Scientist: The target is the nucleoside triphosphatase YtkD from Peribacillus deserti.

Its sequence is: MIIYKKHLYKGQGIQMEQFIDKNGCIVSFSENNQEFLARSGHVLVICIYEGKWVLTQHKIRGWEFPGGKVEEQESVRDAAEREVYEETGGVSGTLFYLGSYHVDCGGSSFYKSVFFTVLKSLETRGNYYETDGPLLVARLPENLTGDDRFSFIMKDRVIPVCMRLIDQRGLCK

The starting antibody Fv is: VH: QVQLVQSGAEVKKPGSSVKVSCKASGYTLTSNNTNWVRQAPGQGLEWMGEISAKIDRAYYNEKFKAKATITADKSTSTAYMELSSLRSEDTAVYYCARLGDDFHNGFDYWGQGTTVTVSS VL: DIQMTQSPSSLSASVGDRVTITCRASQDISSYLNWYQQKPGKAPKLLIYYASSLQSGVPSRFSGSGSGTDFTFTISSLQPEDIATYFCQQVFSDDPTFGGGTKVEIK

Modelled complex:
């Protein structure tokens, strides 16, 4: 596992963390960042249902939290609600924005926003599109990086940083 | 300019129903959830429920679950709330409001309100 | 349901006075609290979000503070156009709830 470095940048309550992801891209994470949120073309949603993490079984990438592209004329928050429903059958409760990150791969870049929700219900759907539906796990493995069942999306510092924010803000209550 | 325009005031008899409309302009109804809020005369605000027009699902405050039906029509950019089996205590101003796309989950734009009066 | 207790229910003050309104949540809601202004005969208008952040276009005489269970809304110098009822709203739970409101009048 390659962790490049943590760089905290202060301004109007915005924190910035930088690291290198598994693809060698520079990732800059900022919590509660309206500018990054507004630029986001993708979402990632950390979900819990009845005390268990709710993952998707992506047909190509493996196990990961639900997410996807923001559609035209769709807010970033509502894309989060839609992706959870489409990929897991989960009906979102309150969606809590955690932060956004910029991924810079040298010739391309994108912004992605992370939300947390405790699902109200989990419905069975006839089609989960790019996934094989929900997978409920009580605990993520300690060696997540070395577990080939999990998508690369789960294997950088974004997930640990977001888990810390969820705990710090008391959102699982 | 974001705007929510509601249907006009209604006077109804007990036992009847009413359907209030909320037409969105300056944004796409599917981009933000629409909320319904009630304000009885001289009273505060009560959240009744919301709808995601994108996934076509409504969510209700349990208090109003048997009273209200919230729907949306994407083709006309209009949300609706129907109140059934009206009683005098249903007399109130009913607002639609847009859930903001900021991180604070506030209602950033409101309709002008629709007064529903239930009297014999 | 999370109950929001707002006080006072009404107040009278003079132009230029500092006005303070409080809102207490029945449980810890972090900073997920908003403040609205409702002028007579009008829909509510969002003034403050996330406990202390000013909505765009809102005069700087309005402010908010607090976290957890205790929140304060302040008008630093009351103006005639500030005659309204003010409401807090928690947005921590799936069912957002409002405080009972504070009616602000000019003496």
């Amino acid at each position: 596992m390659i962790i490049y470095k943590k760089h905290l940048y202060k301004g109007q309550g915005i924190q910035m963390e930088q690291f290198i992801d598994k693809n060698g891209c520079i990732v800059s994470f900022s919590e509660n960042n309206q500018e990054f949120l507004a630029r986001s073309g993708h979402v990632l949603v950390i979900c819990i249902y009845e005390g268990k993490w709710v993952l998707t079984q992506h047909k190509i990438r493996g196990w990961e939290f639900p997410g996807g592209k923001v559609e035209e004329q769709e807010s970033v928050r509502d894309a989060a609600e839609r992706e959870v429903y489409e990929e897991t059958g989960g009906v979102s409760g309150t969606l809590f924005y955690l932060g956004s990150y910029h991924v810079d791969c040298g010739g391309s870049s994108f912004y992605k926003s992370v939300f947390f929700t405790v699902l109200k219900s989990l419905e069975t759907r006839g089609n989960y599109y790019e996934t094989d539906g929900p997978l409920l796990v009580a605990r993520l493995p300690e060696n997540l990086t070395g577990d080939d069942r999990f998508s690369f999306i789960m294997k950088d510092r974004v997930i640990p940083v977001c888990m810390r924010l969820i705990d710090q803000r008391g959102l699982c209550k | 300019q974001v705007q929510l325009v509601q249907s006009g005031a209604e006077v109804k008899k007990p036992g009847s129903s009413v359907k209030v409309s909320c037409k969105a302009s300056g944004y796409t109804l599917t981009s933000n959830n629409t909320n319904w809020v009630r304000q009885a005369p001289g009273q505060g605000l009560e959240w009744m429920g919301e709808i995601s027009a994108k996934i076509d699902r409504a969510y209700y405050n349990e208090k109003f679950k048997a009273k209200a039906t919230i729907t949306a029509d994407k083709s006309t950019s209009t949300a609706y709330m129907e109140l059934s089996s009206l009683r005098s205590e249903d007399t109130a101003v009913y607002y639609c409001a847009r859930l903001g796309d900021d991180f604070h989950n506030g209602f950033d734009y409101w309709g002008q309100g629709t007064t529903v009066t239930v009297s014999s | 349901d999370i109950q929001m207790t707002q006080s006072p229910s009404s107040l009278s003050a003079s132009v230029g006075d500092r006005v303070t309104i409080t809102c207490r949540a029945s449980q810890d809601i972090s900073s997920y609290l908003n403040w609205y202004q409702q002028k007579p005969g009008k829909a509510p208008k969002l003034l403050i979000y996330y406990a202390s952040s000013l909505q765009s276009g809102v005069p700087s005489r309005f402010s908010g503070s607090g976290s957890g269970t205790d929140f304060t809304f302040t008008i630093s110098s009351l103006q005639p156009e500030d005659i309204a009822t003010y409401f807090c709203q928690q947005v921590f739970s799936d069912d957002p709830t409002f405080g009972g409101g504070t009616k602000v009048e000019i003496k």

Colleague: All structures and effects on binding here are computed predictions, not measurements.

Scientist: Numbering each chain sequentially, with H: for heavy, L: for light and no prefix for the target, what happens with H:K54N, H:D101E, L:V91S and L:F92K?

Colleague: Predicted affinity increases, and this becomes the working design. In CDR-H2, H:K54 pairs with E71 but sits near the like-charged R82. Neutral H:N54 avoids that repulsion and hydrogen-bonds to D78 and E81. In CDR-L3, L:K92 keeps the phenylalanine's packing on F96 and L171 and adds a hydrogen bond to the G170 backbone. H:E101 leaves S75 and just grazes L37, position L:91 stays marginal, and CDR-H1 loses contacts along Q73 to S75. No single replacement can take the credit.

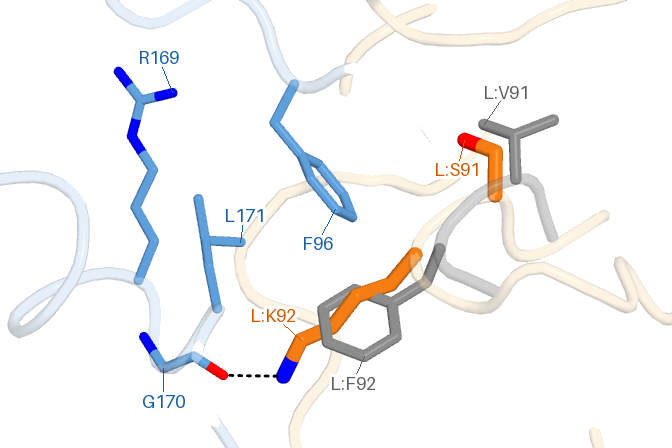
L:F92K and L:V91S near F96, R169, G170 and L171, with old side chains gray, new ones orange and target residues blue. The close-ups each come from a single predicted structure, whose polar contacts are dashed; the description keeps to bonds found in a majority of the models.

Scientist: What does L:S30Y do in CDR-L1?

Colleague: Computed binding goes down sharply. The serine rests against R169, and the tyrosine reaches G170 as well. However, the hydrogen bond from L:Y32 to R169 disappears, as do those from CDR-H3 to Q34 and the L95 backbone. The bulky ring may shift how the antibody sits.

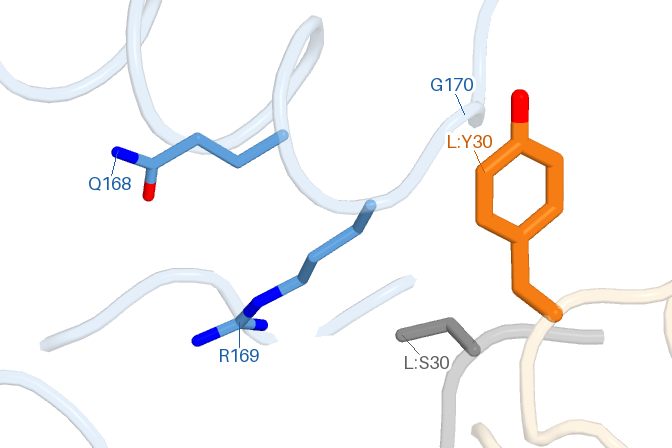
L:S30Y beside Q168, R169 and G170.

Scientist: How about H:N33W, H:N54Y, H:L99T and L:Y50G together?

Colleague: That variant is predicted to bind far more weakly. In the working design, H:N33 hydrogen-bonds to R77 and H:N54 to D78 and E81, while H:L99 lies against R77 and L:Y50 against N32. The variant cannot be placed reliably, so its contacts are unknown. Large rings may crowd this charged helix, but the two smaller side chains could also matter.

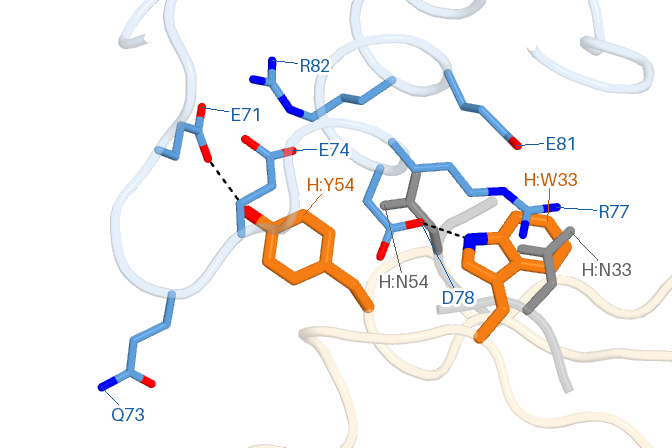
H:N54Y and H:N33W with E71, Q73, E74, R77, D78, E81 and R82.

Scientist: And the framework replacement L:Y49F?

Colleague: It is predicted to be harmless, with no clear gain, so the working design keeps tyrosine. That residue has no consistent target contact, and phenylalanine only brushes Q34. Some CDR-H3 contacts rearrange, but the hydroxyl appears to contribute little.

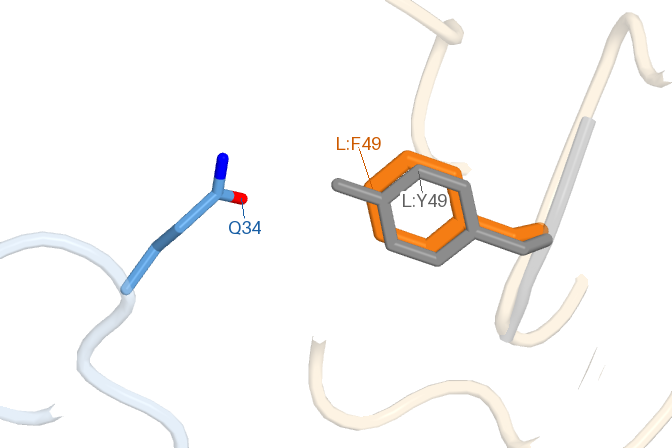
L:Y49F next to Q34.

Scientist: What follows from L:Y32I in CDR-L1?

Colleague: Predicted affinity decreases steeply. The tyrosine spans F96, R169 and L171 and hydrogen-bonds to R169. Isoleucine retains only F96, suggesting that hydrophobicity without the ring's reach is not enough. We stay with tyrosine.

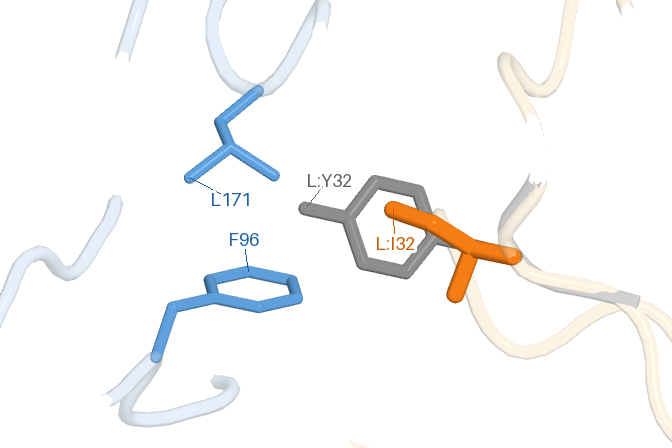
L:Y32I near F96 and L171, with the old binder laid onto the new pose.

Scientist: Suppose the next step combines H:N33Y, H:F103E, L:S30E and L:K92I.

Colleague: The combination is predicted to be very harmful. It alters the hydrogen bond from H:N33 to R77, the contact of L:S30 with R169, and the hold of L:K92 on F96, G170 and L171. It also puts a charge where H:F103, in CDR-H3, nestles among L37, R77, L95, Y97 and F115. Burying glutamate in that largely hydrophobic patch could be costly, but no dependable pose emerges to test the idea.

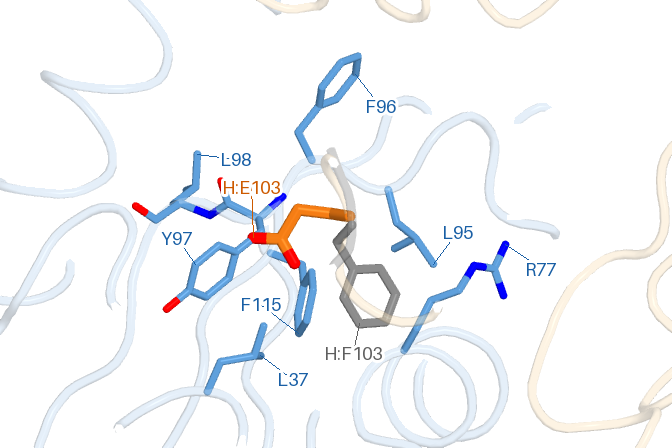
H:F103E among L37, R77, L95, F96, Y97, L98 and F115, with the variant laid onto the earlier design's pose.

Scientist: What about H:S52D, H:Y59R, H:L99G and H:D102E?

Colleague: Computed binding falls a long way, and the pose is again uncertain. H:S52 hydrogen-bonds to E81 and H:Y59 lies on V91 and K120, so aspartate and arginine could each face a like charge. Glycine removes the side chain resting on R77, while H:D102E keeps an acid at a position that only skims Q34, L37 and Y97. These possible costs cannot be separated.

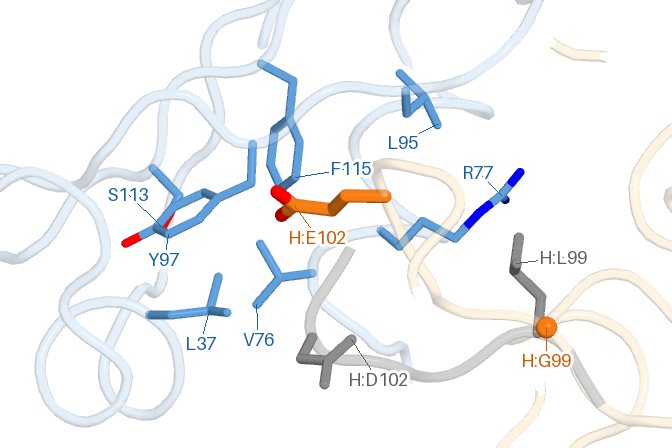
H:D102E and H:L99G near L37, V76, R77, L95, Y97, S113 and F115, with the variant laid onto the earlier design's pose.

Scientist: How does H:D102V fare alone?

Colleague: It is predicted to bind more tightly and joins the working design. Where aspartate makes only glancing contact, valine settles against L37, R77, Y97 and F115. H:F103 gives up R77 and F115 and gains N32 and Q34, and the H:G100 backbone hydrogen-bonds to R77. A compact nonpolar side chain probably suits this patch better than a carboxylate, which prefers water.

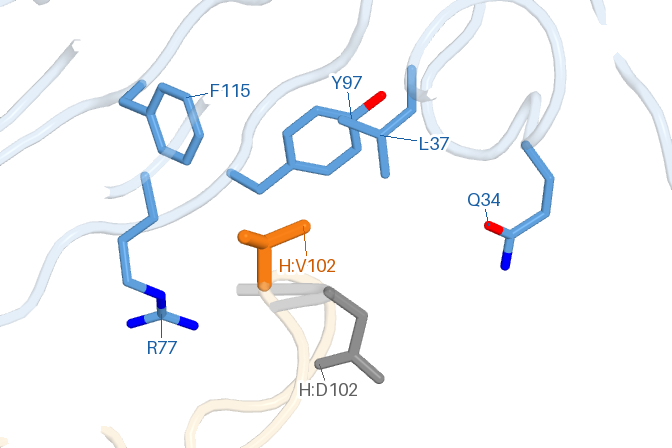
H:D102V with Q34, L37, R77, Y97 and F115.

Scientist: Next come H:S52G, H:R57K, H:F103A and L:S30G. What is the result?

Colleague: A large decrease in predicted affinity. H:K57 preserves the arginine's salt bridge to E123, though it touches Y85 without the hydrogen bond. The other three positions lose their hold: H:52 on E81, H:103 on N32, Q34, L37 and Y97, and L:30 on R169. Trimming these side chains plausibly leaves gaps, but their individual shares are unknown.

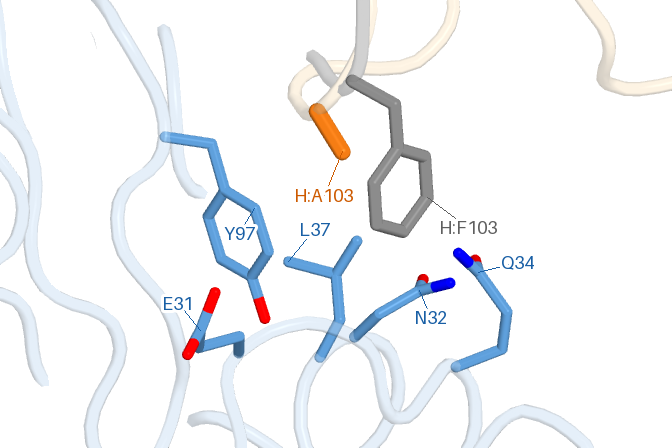
H:F103A near E31, N32, Q34, L37 and Y97.

Scientist: And a step with H:N32H, H:Y59F, L:Y32F and L:D94W?

Colleague: Together they are predicted to be strongly harmful. In CDR-L3, L:W94 still lies against G93 and K120 but lacks the aspartate's hydrogen bonds to T94. L:F32 keeps F96 and L171 and loses R169. H:H32 loses a faint contact with D78, while H:F59 still covers V91 and K120. The missing polar contacts may explain the drop, though no replacement is isolated.

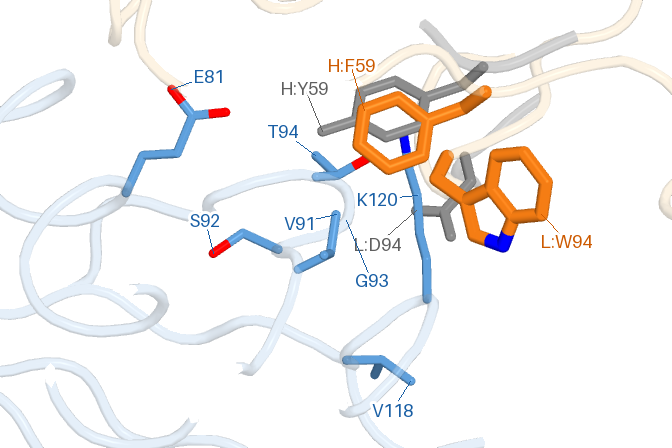
L:D94W and H:Y59F with E81, V91, S92, G93, T94, V118 and K120.

Scientist: What does L:Y32T give?

Colleague: Computed binding goes down substantially. Like isoleucine, threonine touches F96 but loses R169 and L171. Short branched side chains, polar or not, seem unable to cover the surface that tyrosine does.

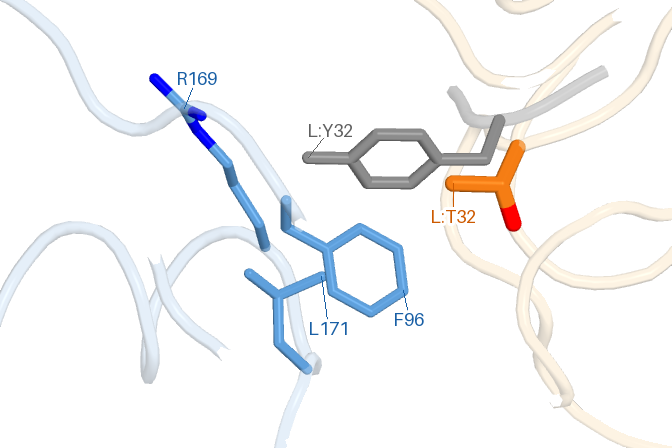
L:Y32T beside F96, R169 and L171.

Scientist: How does H:V102Y compare with the working design?

Colleague: It is predicted to bind more weakly, so valine stays. Tyrosine touches Q34 and L37 and makes a backbone hydrogen bond with R77, but loses the valine's packing on R77, Y97 and F115. Neighboring H:F103 also lets go of N32 and L37. The ring is probably too large for the valine's niche.

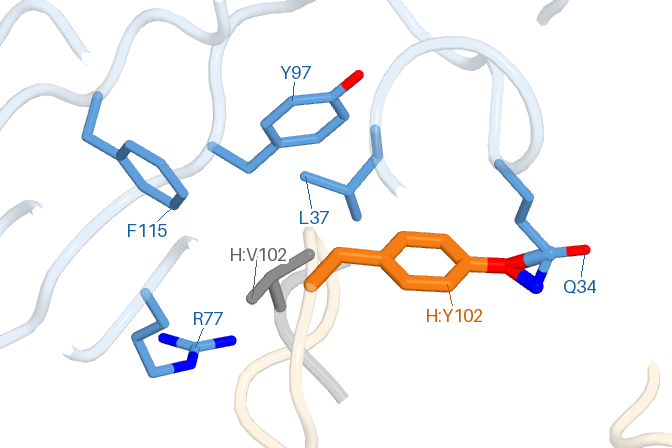
H:V102Y with Q34, L37, R77, Y97 and F115.

Scientist: What about L:K92L?

Colleague: Predicted affinity decreases, and we keep lysine. Leucine retains F96 but loses L171 and the hydrogen bond to the G170 backbone. Lysine seems to do two jobs, packing with its long carbon chain and bonding through its amino tip.

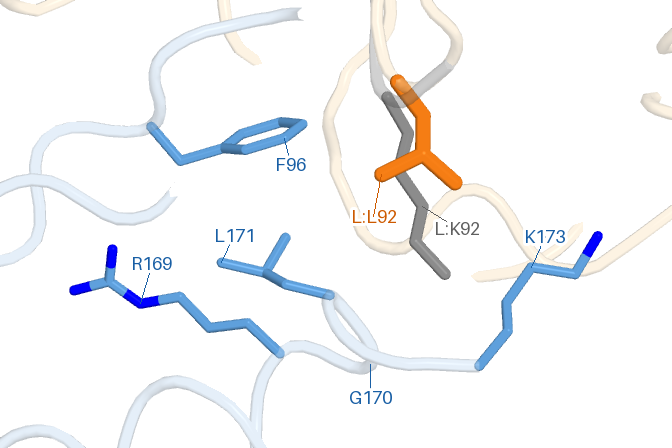
L:K92L near F96, R169, G170, L171 and K173.

Scientist: And H:L29R in CDR-H1?

Colleague: This replacement is predicted to be helpful and is carried forward. Leucine has no lasting target contact, and arginine only grazes L37, A38 and S75, so direct contacts hardly explain the gain. It may act through the loop, since H:N32 now packs against D78 and hydrogen-bonds to it. Meanwhile, H:N54 loses its bond to the D78 backbone, and L:Y32 its bond to R169.

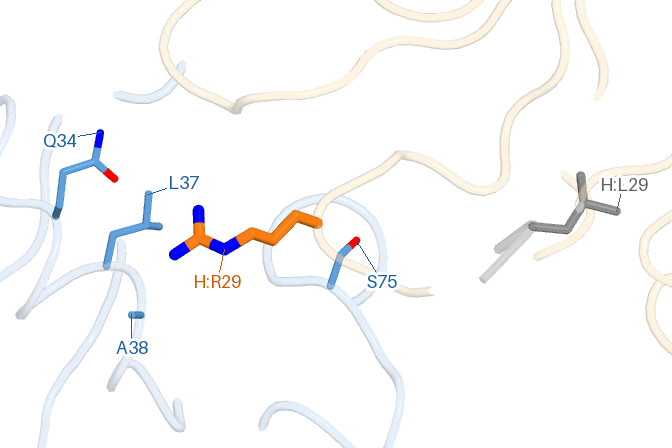
H:L29R near Q34, L37, A38 and S75, with the old binder laid onto the new pose.

Scientist: Which design comes out best overall?

Colleague: This last one, carrying H:L29R, H:K54N, H:D101E, H:D102V, L:V91S and L:F92K. It has a confidently modelled interface and is predicted to bind far more tightly than the start.

Its sequence is: VH: QVQLVQSGAEVKKPGSSVKVSCKASGYTRTSNNTNWVRQAPGQGLEWMGEISANIDRAYYNEKFKAKATITADKSTSTAYMELSSLRSEDTAVYYCARLGEVFHNGFDYWGQGTTVTVSS VL: DIQMTQSPSSLSASVGDRVTITCRASQDISSYLNWYQQKPGKAPKLLIYYASSLQSGVPSRFSGSGSGTDFTFTISSLQPEDIATYFCQQSKSDDPTFGGGTKVEIK

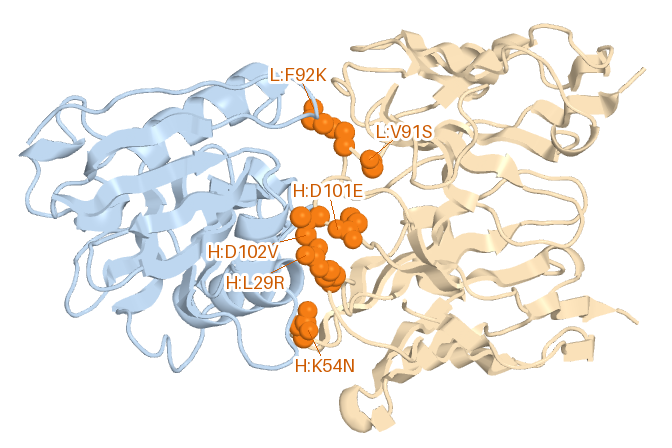
The final complex, with the target pale blue, the binder pale orange and side chains that differ from the start as orange spheres.

Scientist: So what does this target want from a binder?

Colleague: The predictions favor compact nonpolar valine at H:102 against L37, R77, Y97 and F115, with aromatic H:F103 alongside. Around F96 and L171, they favor the broad ring of L:Y32, whose hydrogen bond to R169 appears dispensable, and L:K92, which also reaches the G170 backbone.

The best design meets D78 and E81 with small neutral hydrogen-bonding residues at H:32, H:33, H:52 and H:54. H:R57 pairs with E123, L:D94 bonds to T94, and H:N105 and the CDR-H3 backbone hold R77, although none of these is tested alone. Arginine is favored at H:29, perhaps indirectly.

The predictions argue against tyrosine at L:30 or H:102, an acid at H:102, short branched residues at L:32 and leucine at L:92. Less certainly, since the evidence comes from combined replacements, they discourage bulky rings facing the charged helix, like charges opposite E81 or K120, and shrinking or charging H:F103.